# Designing a minibinder against an L-shaped tail fiber protein

The target was the L-shaped tail fiber protein of an unclassified Yonginvirus.

Target sequence: MSILQHSKGATFNYVFDIPDTIGNGFFRKWKATAQIRKANNNLPSGMIAQLQCYWTNESTTKQLVLSHDLTDNWPVGLAEFDVLFESVDGQSMRSSIMPVQIVRGVTQR

Starting binder sequence: SLNLSPRNEYDVELERPLTSSEGRPTLFLLIKHRKGRTVVELYLRDGDREEKLKVIEIIEGKNTLADAIREAREYARKNYPEEAKNM

This is the structural model for those sequences.
């Protein structure tokens, strides 16, 4: 099984690409939120981080960046994240779950 | 950017509920994109079970996401009227 890996301590950065067929600017006026959690854990203790979400271009809404700067304290193991999009009129869309293997880095200071 | 390999590198999938999940079963759409193809799939969810009811492809120049969603909603109203009451 091939899975996204993240070395704890590095900046976490993931770009979520919106397909052109969804349409330019489709997510204007939508709020995007994302969390990374221990796999299969919806309890408060399973929360690893609230990810920062921003568009590289607010007008086109084609690339959503998910990021978190400080990952030194992230637990080694299987984690997962997704994106929830919510419109002002109460509609929602949710991405599929993205599994992430959090690992220790090899190079030390 | 980091990508899941192999299958996750190629797929974008968005779920859009059409009805409330509180009253199960739930009608919802999956908008899936892979290798230049985009489809809207209509599902009926009953607990952990999901049944695919309809697939509508989005073809550039022929229809849009809005067209496909509209078609899926009409299909649900016609063929699953009780489930579609709260759309």
């Amino acid at each position: 099984m091939s899975i996204l890996q993240h070395s704890k301590g590095a900046t976490f950065n993931y770009v979520f690409d919106i397909p052109d067929t969804i349409g330019n600017g489709f997510f204007r006026k939508w709020k995007a939120t994302a969390q990374i959690r221990k796999a299969n854990n919806n309890l408060p203790s399973g929360m690893i981080a609230q990810l920062q979400c921003y568009w590289t271009n607010e007008s086109t809404t084609k690339q959503l960046v998910l990021s978190h700067d400080l990952t030194d304290n992230w637990p080694v193991g299987l984690a997962e994240f997704d994106v929830l999009f919510e419109s002002v009129d109460g509609q929602s869309m949710r991405s599929s779950i993205m599994p992430v293997q959090i690992v220790r880095g090899v190079t030390q200071r | 950017s980091l990508n899941l390999s192999p299958r996750n590198e190629y797929d974008v999938e968005l779920e859009r509920p059409l009805t409330s999940s509180e009253g199960r079963p739930t009608l919802f759409l999956l908008i899936k994109h892979r290798k230049g193809r985009t489809v809207v799939e209509l599902y009926l969810r009953d607990g952990d079970r999901e049944e695919k009811l309809k697939v509508i492809e989005i073809i550039e120049g022929k229809n849009t996401l809005a067209d496909a969603i509209r078609e899926a909603r009409e299909y649900a109203r016609k063929n699953y009227p009780e489930e579609a009451k709260n759309m």

All structures were generated computationally, and every effect on binding was predicted from those models rather than measured.

## The first strand and the helix

The first mutant combined Y10N, L14I and P17Q, and was predicted to be about neutral relative to the starting design. In the binder's first strand, Leu14 had rested against target Phe16, Phe27, Phe85, Met93 and Ser95, a largely hydrophobic patch. Binder Pro17 had only grazed target Ser92, and Tyr10, in the binder's N-terminal loop, had no stable partner. The mutant could not be placed reliably on the target, so contacts could not explain the tie. The starting design remained the incumbent, the best design so far and the parent of the next mutant.

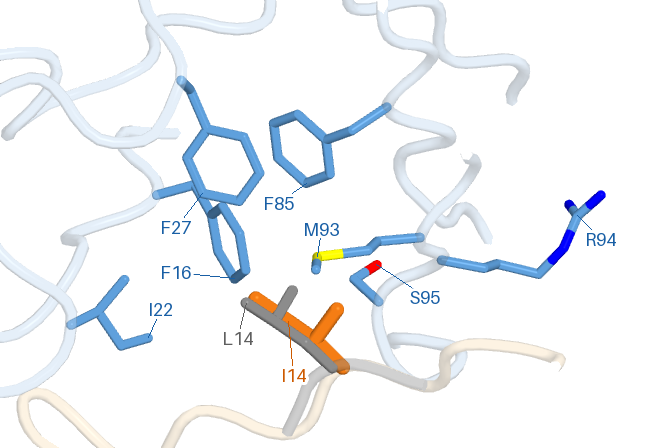
L14I is shown among target residues including Phe16, Phe27, Phe85 and Met93, with the old side chain gray, the new one orange and the target's residues blue. Throughout, dashed lines are the polar contacts of just the one model drawn; a bond that most other predictions lack is treated as absent in the text.

With L65M, the modelled interface deteriorated. Leu65, on the binder's helix, had lain against target Ile22 and Phe26, whereas the methionine mutant had no dependable binding geometry. Methionine is also hydrophobic, but it is unbranched and more flexible, and may have fitted this surface less snugly. Leucine was retained.

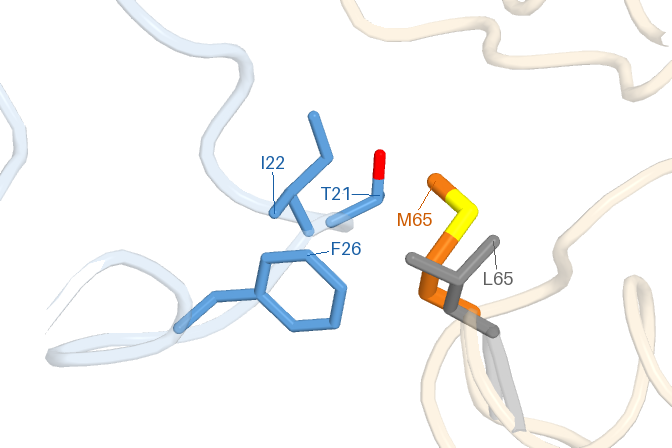
L65M is shown beside target Thr21, Ile22 and Phe26.

## Around the N-terminal loop

The substitution L2N was predicted to be very helpful. Neither leucine nor asparagine at this binder loop position touched the target consistently, but the binder settled into a different pose. Replacing a hydrophobic side chain with a polar one may have changed how the loop preferred to lie, although no direct contact accounted for the gain. This mutant became the incumbent.

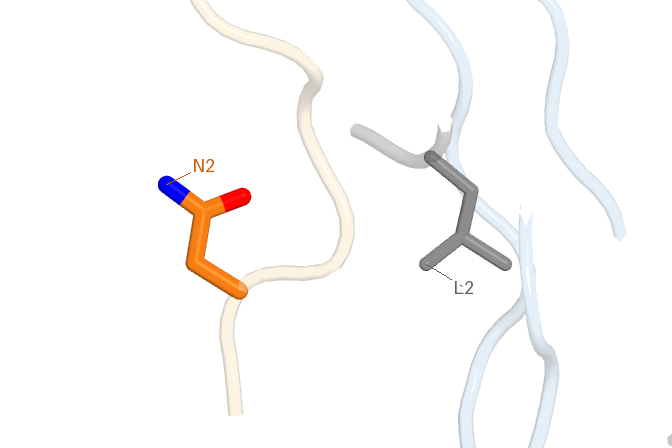
L2N is shown with the old binder superimposed on the new pose and no target residue near enough to draw.

Combining N3V, R7S and E15Y made the modelled interface deteriorate sharply, and the mutant was discarded. In the binder's loop, Val3 brushed target Val15 where Asn3 had brushed Ala10, and Ser7 lost the arginine's faint contact with target Asp17 and Gln63. Binder Tyr15 kept the strand's main-chain hydrogen bond to target Arg94, a bond that needs no particular side chain. The pose shifted, and binder Leu14 parted from target Phe27 and Phe85. No single substitution could be blamed.

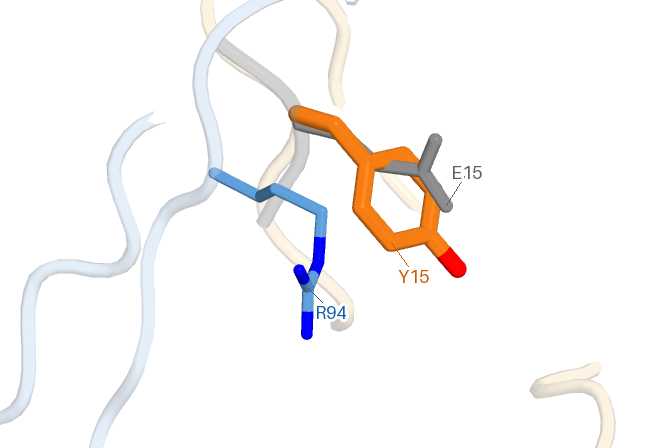
E15Y is shown next to target Arg94.

On its own, N3Y was predicted to be harmful. Binder Tyr3 leaned on target Asn13, a fuller contact than the asparagine's light touch on target Ala10, but the binder moved and its Leu14 lost target Phe27. The new local packing apparently did not compensate for the wider rearrangement, and the incumbent stood.

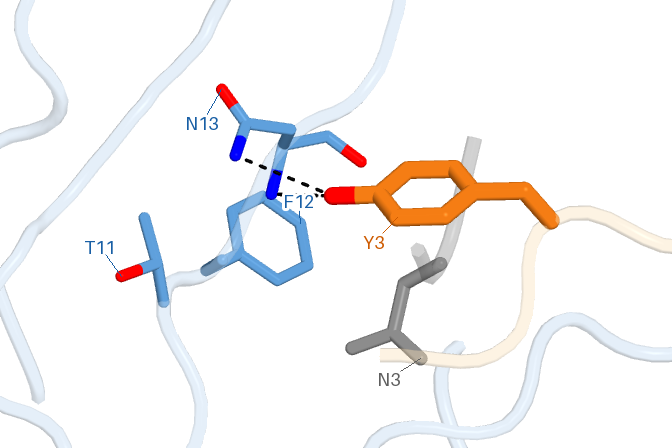
N3Y is shown near target Thr11, Phe12 and Asn13, with the old binder superimposed on the new pose.

When N3Y was paired with E9D, the modelled interface also deteriorated. Binder Tyr3 again met target Asn13, and binder Leu14 again lost target Phe27. In the binder's loop, Asp9 just reached target Met1, where Glu9 had made no lasting contact. Shortening the acidic side chain did not rescue the tyrosine mutant, and the pair was dropped.

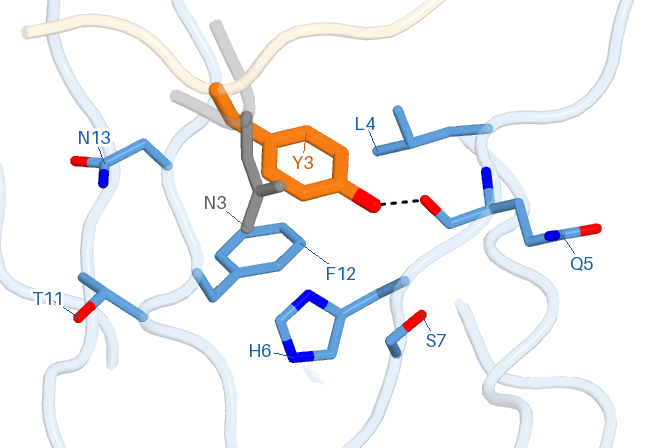
N3Y is shown with target Leu4 through Ser7 and Thr11 through Asn13.

The double substitution L4F and I58W was predicted to be very harmful. Binder Leu4 had lacked a steady partner, while Ile58, in another binder loop, had sat against target Thr21. The mutant's placement was uncertain. A bulky tryptophan might not fit where isoleucine did, but its effect could not be separated from that of the phenylalanine. Neither was kept.

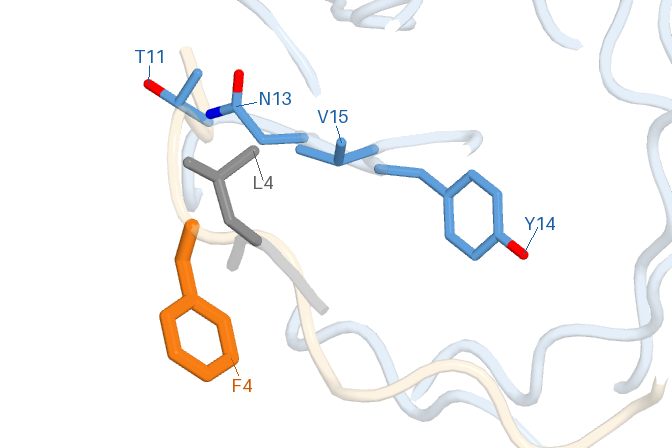
L4F is shown near target Thr11, Asn13, Tyr14 and Val15, with the mutant superimposed on the earlier pose.

## Along the first strand

The modelled interface deteriorated greatly with R7H, V12I and E13Q. On the binder's strand, Ile12 kept the valine's contact with target Pro19 and added Phe16, while Gln13 preserved the main-chain hydrogen bond to target Ser96. However, binder His7 lost the arginine's slight contact with target Asp17 and Gln63, the pose changed, and binder Leu14 left target Phe27. Loss of the positive charge near Asp17 was one possible cause among several. The incumbent was unchanged.

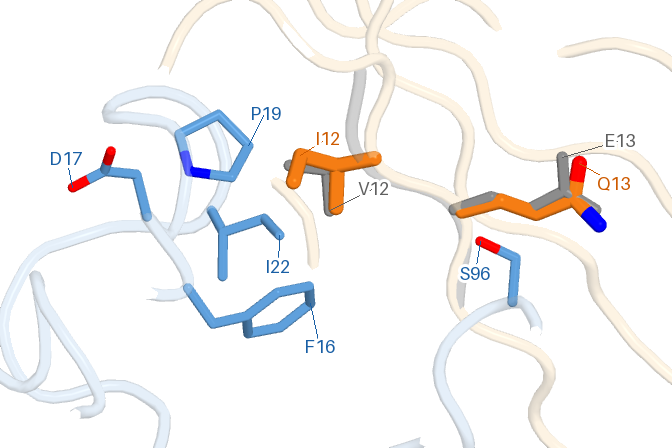
V12I and E13Q are shown with target Phe16, Asp17, Pro19, Ile22 and Ser96.

Together, S5G and R16M improved the modelled interface greatly. Binder Met16 lay against target Gln91 and Met93 as the arginine had, though without its hydrogen bond to Gln91. In the binder's loop, Gly5 skimmed target Tyr14 and Val15, where Ser5 had skimmed target Leu4 and Val15, and the binder's own Leu4 now met target Leu4. Methionine may have suited its partly nonpolar neighbours, and glycine may have let the loop bend more freely, but neither was tested alone. Binder Leu14 lost target Phe27 and Phe85 here too, so such losses were probably not enough to explain the earlier setbacks. The mutant became the incumbent.

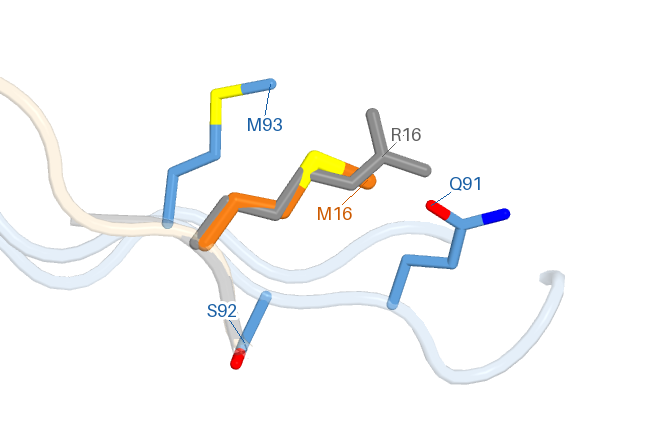
R16M is shown beside target Gln91, Ser92 and Met93.

A mutant carrying R7Q, V12I and L14Y was predicted to be strongly harmful to binding. In the incumbent, binder Arg7 formed a salt bridge with target Asp17, which neutral glutamine could not replace. Binder Ile12 kept target Pro19 but lost Ile22, and the contact between the two chains' Leu4 residues disappeared. Binder Tyr14 touched more of the target than leucine had, adding Ile22, Phe85 and Arg94 to Phe16, Met93 and Ser95. The larger ring may have crowded the patch, or the lost salt bridge may have outweighed it. The set was rejected.

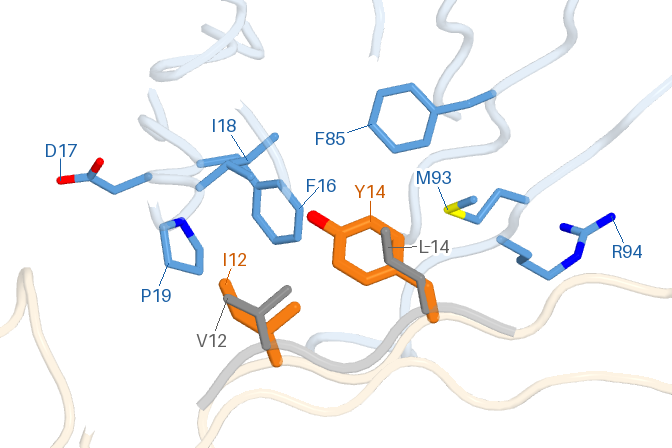
L14Y and V12I are shown among target residues including Phe16, Pro19, Phe85, Met93 and Arg94.

The single substitution V12A caused the modelled interface to deteriorate. Binder Val12 had spanned target Pro19 and Ile22, but alanine reached only Pro19. Elsewhere, binder Leu14 regained target Phe85, and binder Leu4 lost target Leu4. A lone methyl group probably left this hydrophobic site underfilled, and valine stayed.

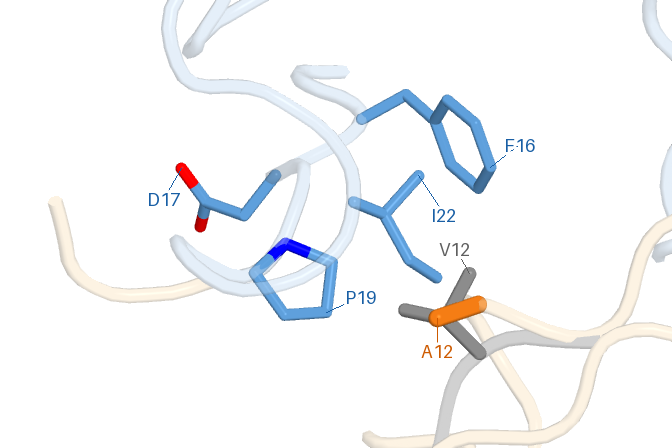
V12A is shown with target Phe16, Asp17, Pro19 and Ile22.

## The periphery of the interface

E22P was predicted to be harmless, but offered no clear gain. Neither glutamate nor proline in this binder loop engaged the target steadily. The contact between binder Leu4 and target Leu4 vanished again, this time without evident cost, suggesting that it mattered little. The incumbent was retained.

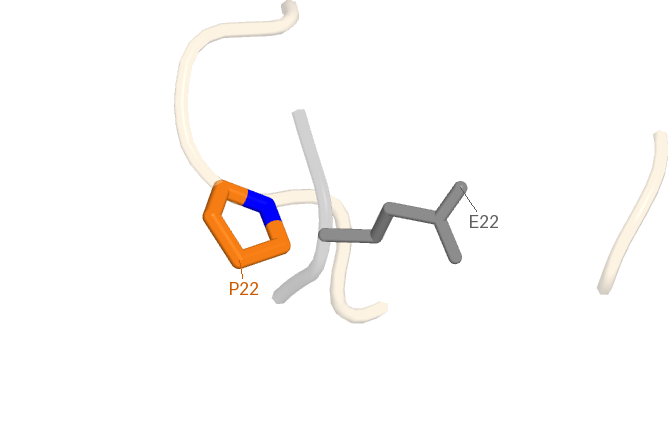
E22P is shown with no target residue close enough to draw.

With N3Y, R24K and L30I, the modelled interface improved. Binder positions 3 and 24 lay in loops and position 30 in the second strand, and none held a stable target contact before or after. The gains appeared elsewhere. Binder Pro6 replaced binder Leu4 against target Leu4 and formed a main-chain hydrogen bond with target Val15, against which binder Arg7 also settled. The benefit therefore seemed indirect, through a better-seated loop, and could not be assigned to one substitution. N3Y had been unfavorable earlier, so its effect may have depended on the surrounding sequence or been outweighed here. All three substitutions were carried forward.

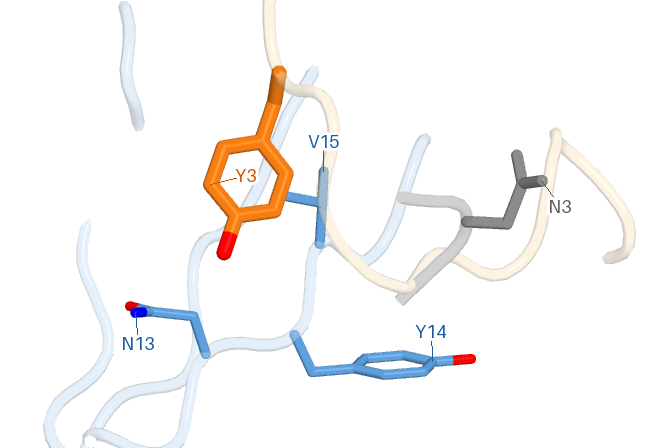
N3Y is shown near target Asn13, Tyr14 and Val15, with the old binder superimposed on the new pose.

## Where the loop enters the strand

Y10E with V12G was predicted to be severely harmful. Binder Tyr10 had covered target Asp17, Ile18 and Pro19, and binder Val12 had nestled against target Phe16, Pro19 and Ile22. Neither replacement maintained a contact. Binder Asn8 also lost its hold on target Asp17, and binder Ile31 left target Ile22. Glycine offers no side chain for packing, and glutamate may have been repelled by Asp17, so either could have loosened this region. The pair was discarded.

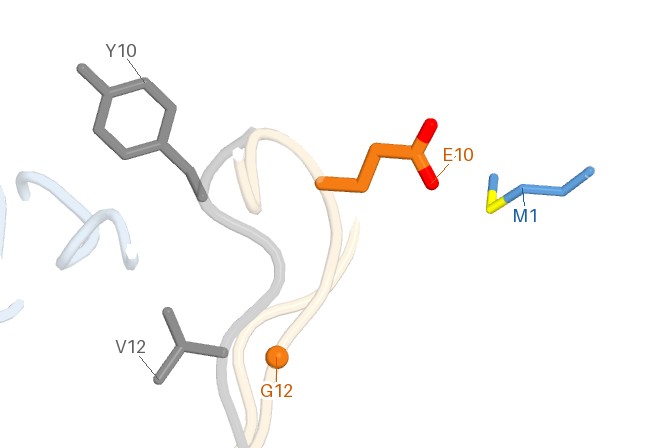
Y10E and V12G are shown with target Met1, the old binder superimposed on the new pose.

The combination of N8Y, M16S and A66H made the modelled interface deteriorate. Binder Asn8 had tucked against target Phe16 and Asp17 and hydrogen-bonded with target Tyr14 and the backbone of Val15 and Asp17. Tyrosine kept none of this, and binder Pro6, Arg7 and Tyr10 lost contacts as well. Binder Ser16 kept target Met93 and traded packing against Gln91 for a hydrogen bond to the Ser92 backbone. On the binder's helix, His66 pressed against target Phe26, which alanine had scarcely reached. Disruption of the loop probably outweighed these new contacts, and the incumbent stood.

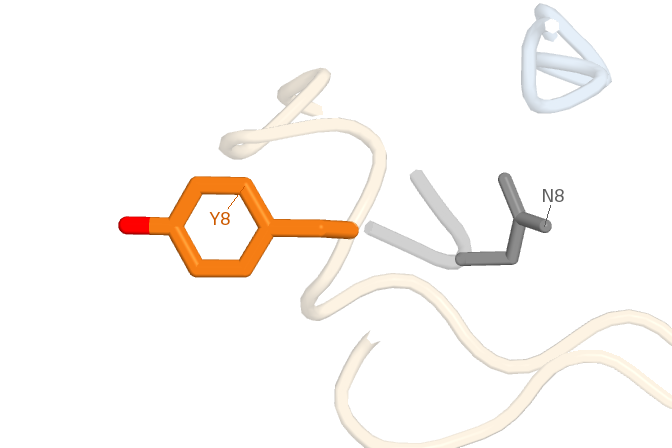
N8Y is shown with the old binder superimposed on the new pose and no target residue within drawing range.

R7L, made alone, was predicted to be harmful. Binder Arg7 had rested on target Val15 while forming its salt bridge with target Asp17, and leucine did neither. The main-chain hydrogen bonds from binder Pro6 and Asn8 to target Val15 also disappeared, suggesting that the charge pair helped hold the loop in register. Arginine was kept.

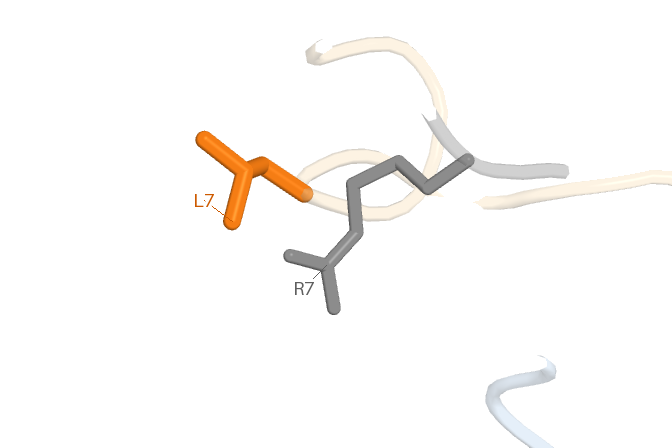
R7L is shown with the old binder overlaid on the new pose and no target residue near enough to include.

Under N8Y, E15D and L65H, the modelled interface deteriorated severely. These substitutions altered the binder's hydrogen-bonding Asn8, its strand pairing site opposite target Arg94, and its helix contact with target Ile22 and Phe26. No trustworthy pose emerged, so the new contacts were unknown. Aspartate's low preference for strands and histidine's polarity may have added to the difficulty of fitting tyrosine into the loop. None was adopted.

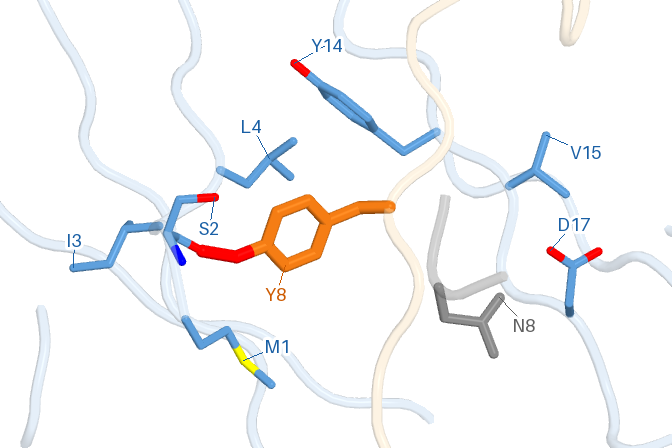
N8Y is shown with target Met1 through Leu4, Tyr14, Val15 and Asp17.

## The interface as a whole

The best design carried L2N, N3Y, S5G, R16M, R24K and L30I. Its interface was modelled with confidence and was predicted to be much better than that of the starting design.

Final binder sequence: SNYLGPRNEYDVELEMPLTSSEGKPTLFLIIKHRKGRTVVELYLRDGDREEKLKVIEIIEGKNTLADAIREAREYARKNYPEEAKNM

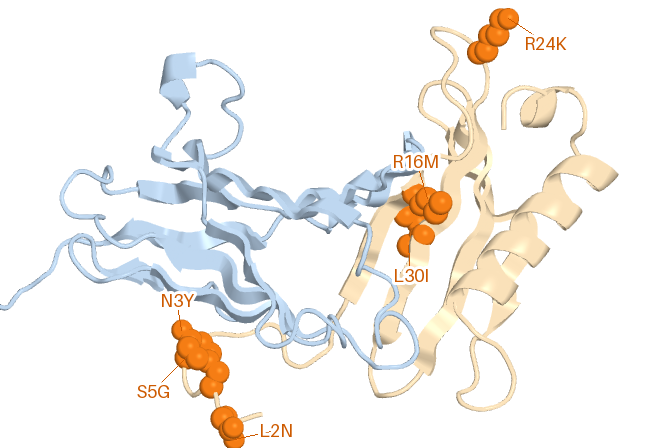
The final complex is shown with the target pale blue, the binder pale orange and the side chains that differ from the start as orange spheres.

The predictions favored a binder strand whose backbone at positions 13 and 15 paired with target Ser96 and Arg94, with moderately sized hydrophobic side chains alongside. Binder Val12 covered target Phe16, Pro19 and Ile22, binder Leu14 met target Phe16, Phe85, Met93 and Ser95, and binder Met16 lay against target Gln91 and Met93. Binder Ile31, His33, Thr38, Ile58 and Leu65 completed the surface around target Pro19, Thr21, Ile22 and Phe26, with leucine preferred to methionine at position 65.

They also favored a loop seated along target Tyr14 through Pro19. In the binder, this meant backbone hydrogen bonds from Pro6 and a small polar Asn8, a positive Arg7 opposite target Asp17, and an aromatic Tyr10. The clearest changes to avoid were removing the charge at position 7 and shrinking position 12. Bulky aromatics at positions 8, 14 and 58 were also suspect, though tested only in combinations. Added local contact often accompanied a poorer prediction, whereas most of the retained substitutions lay outside the main contact surface and may have helped by positioning the residues within it.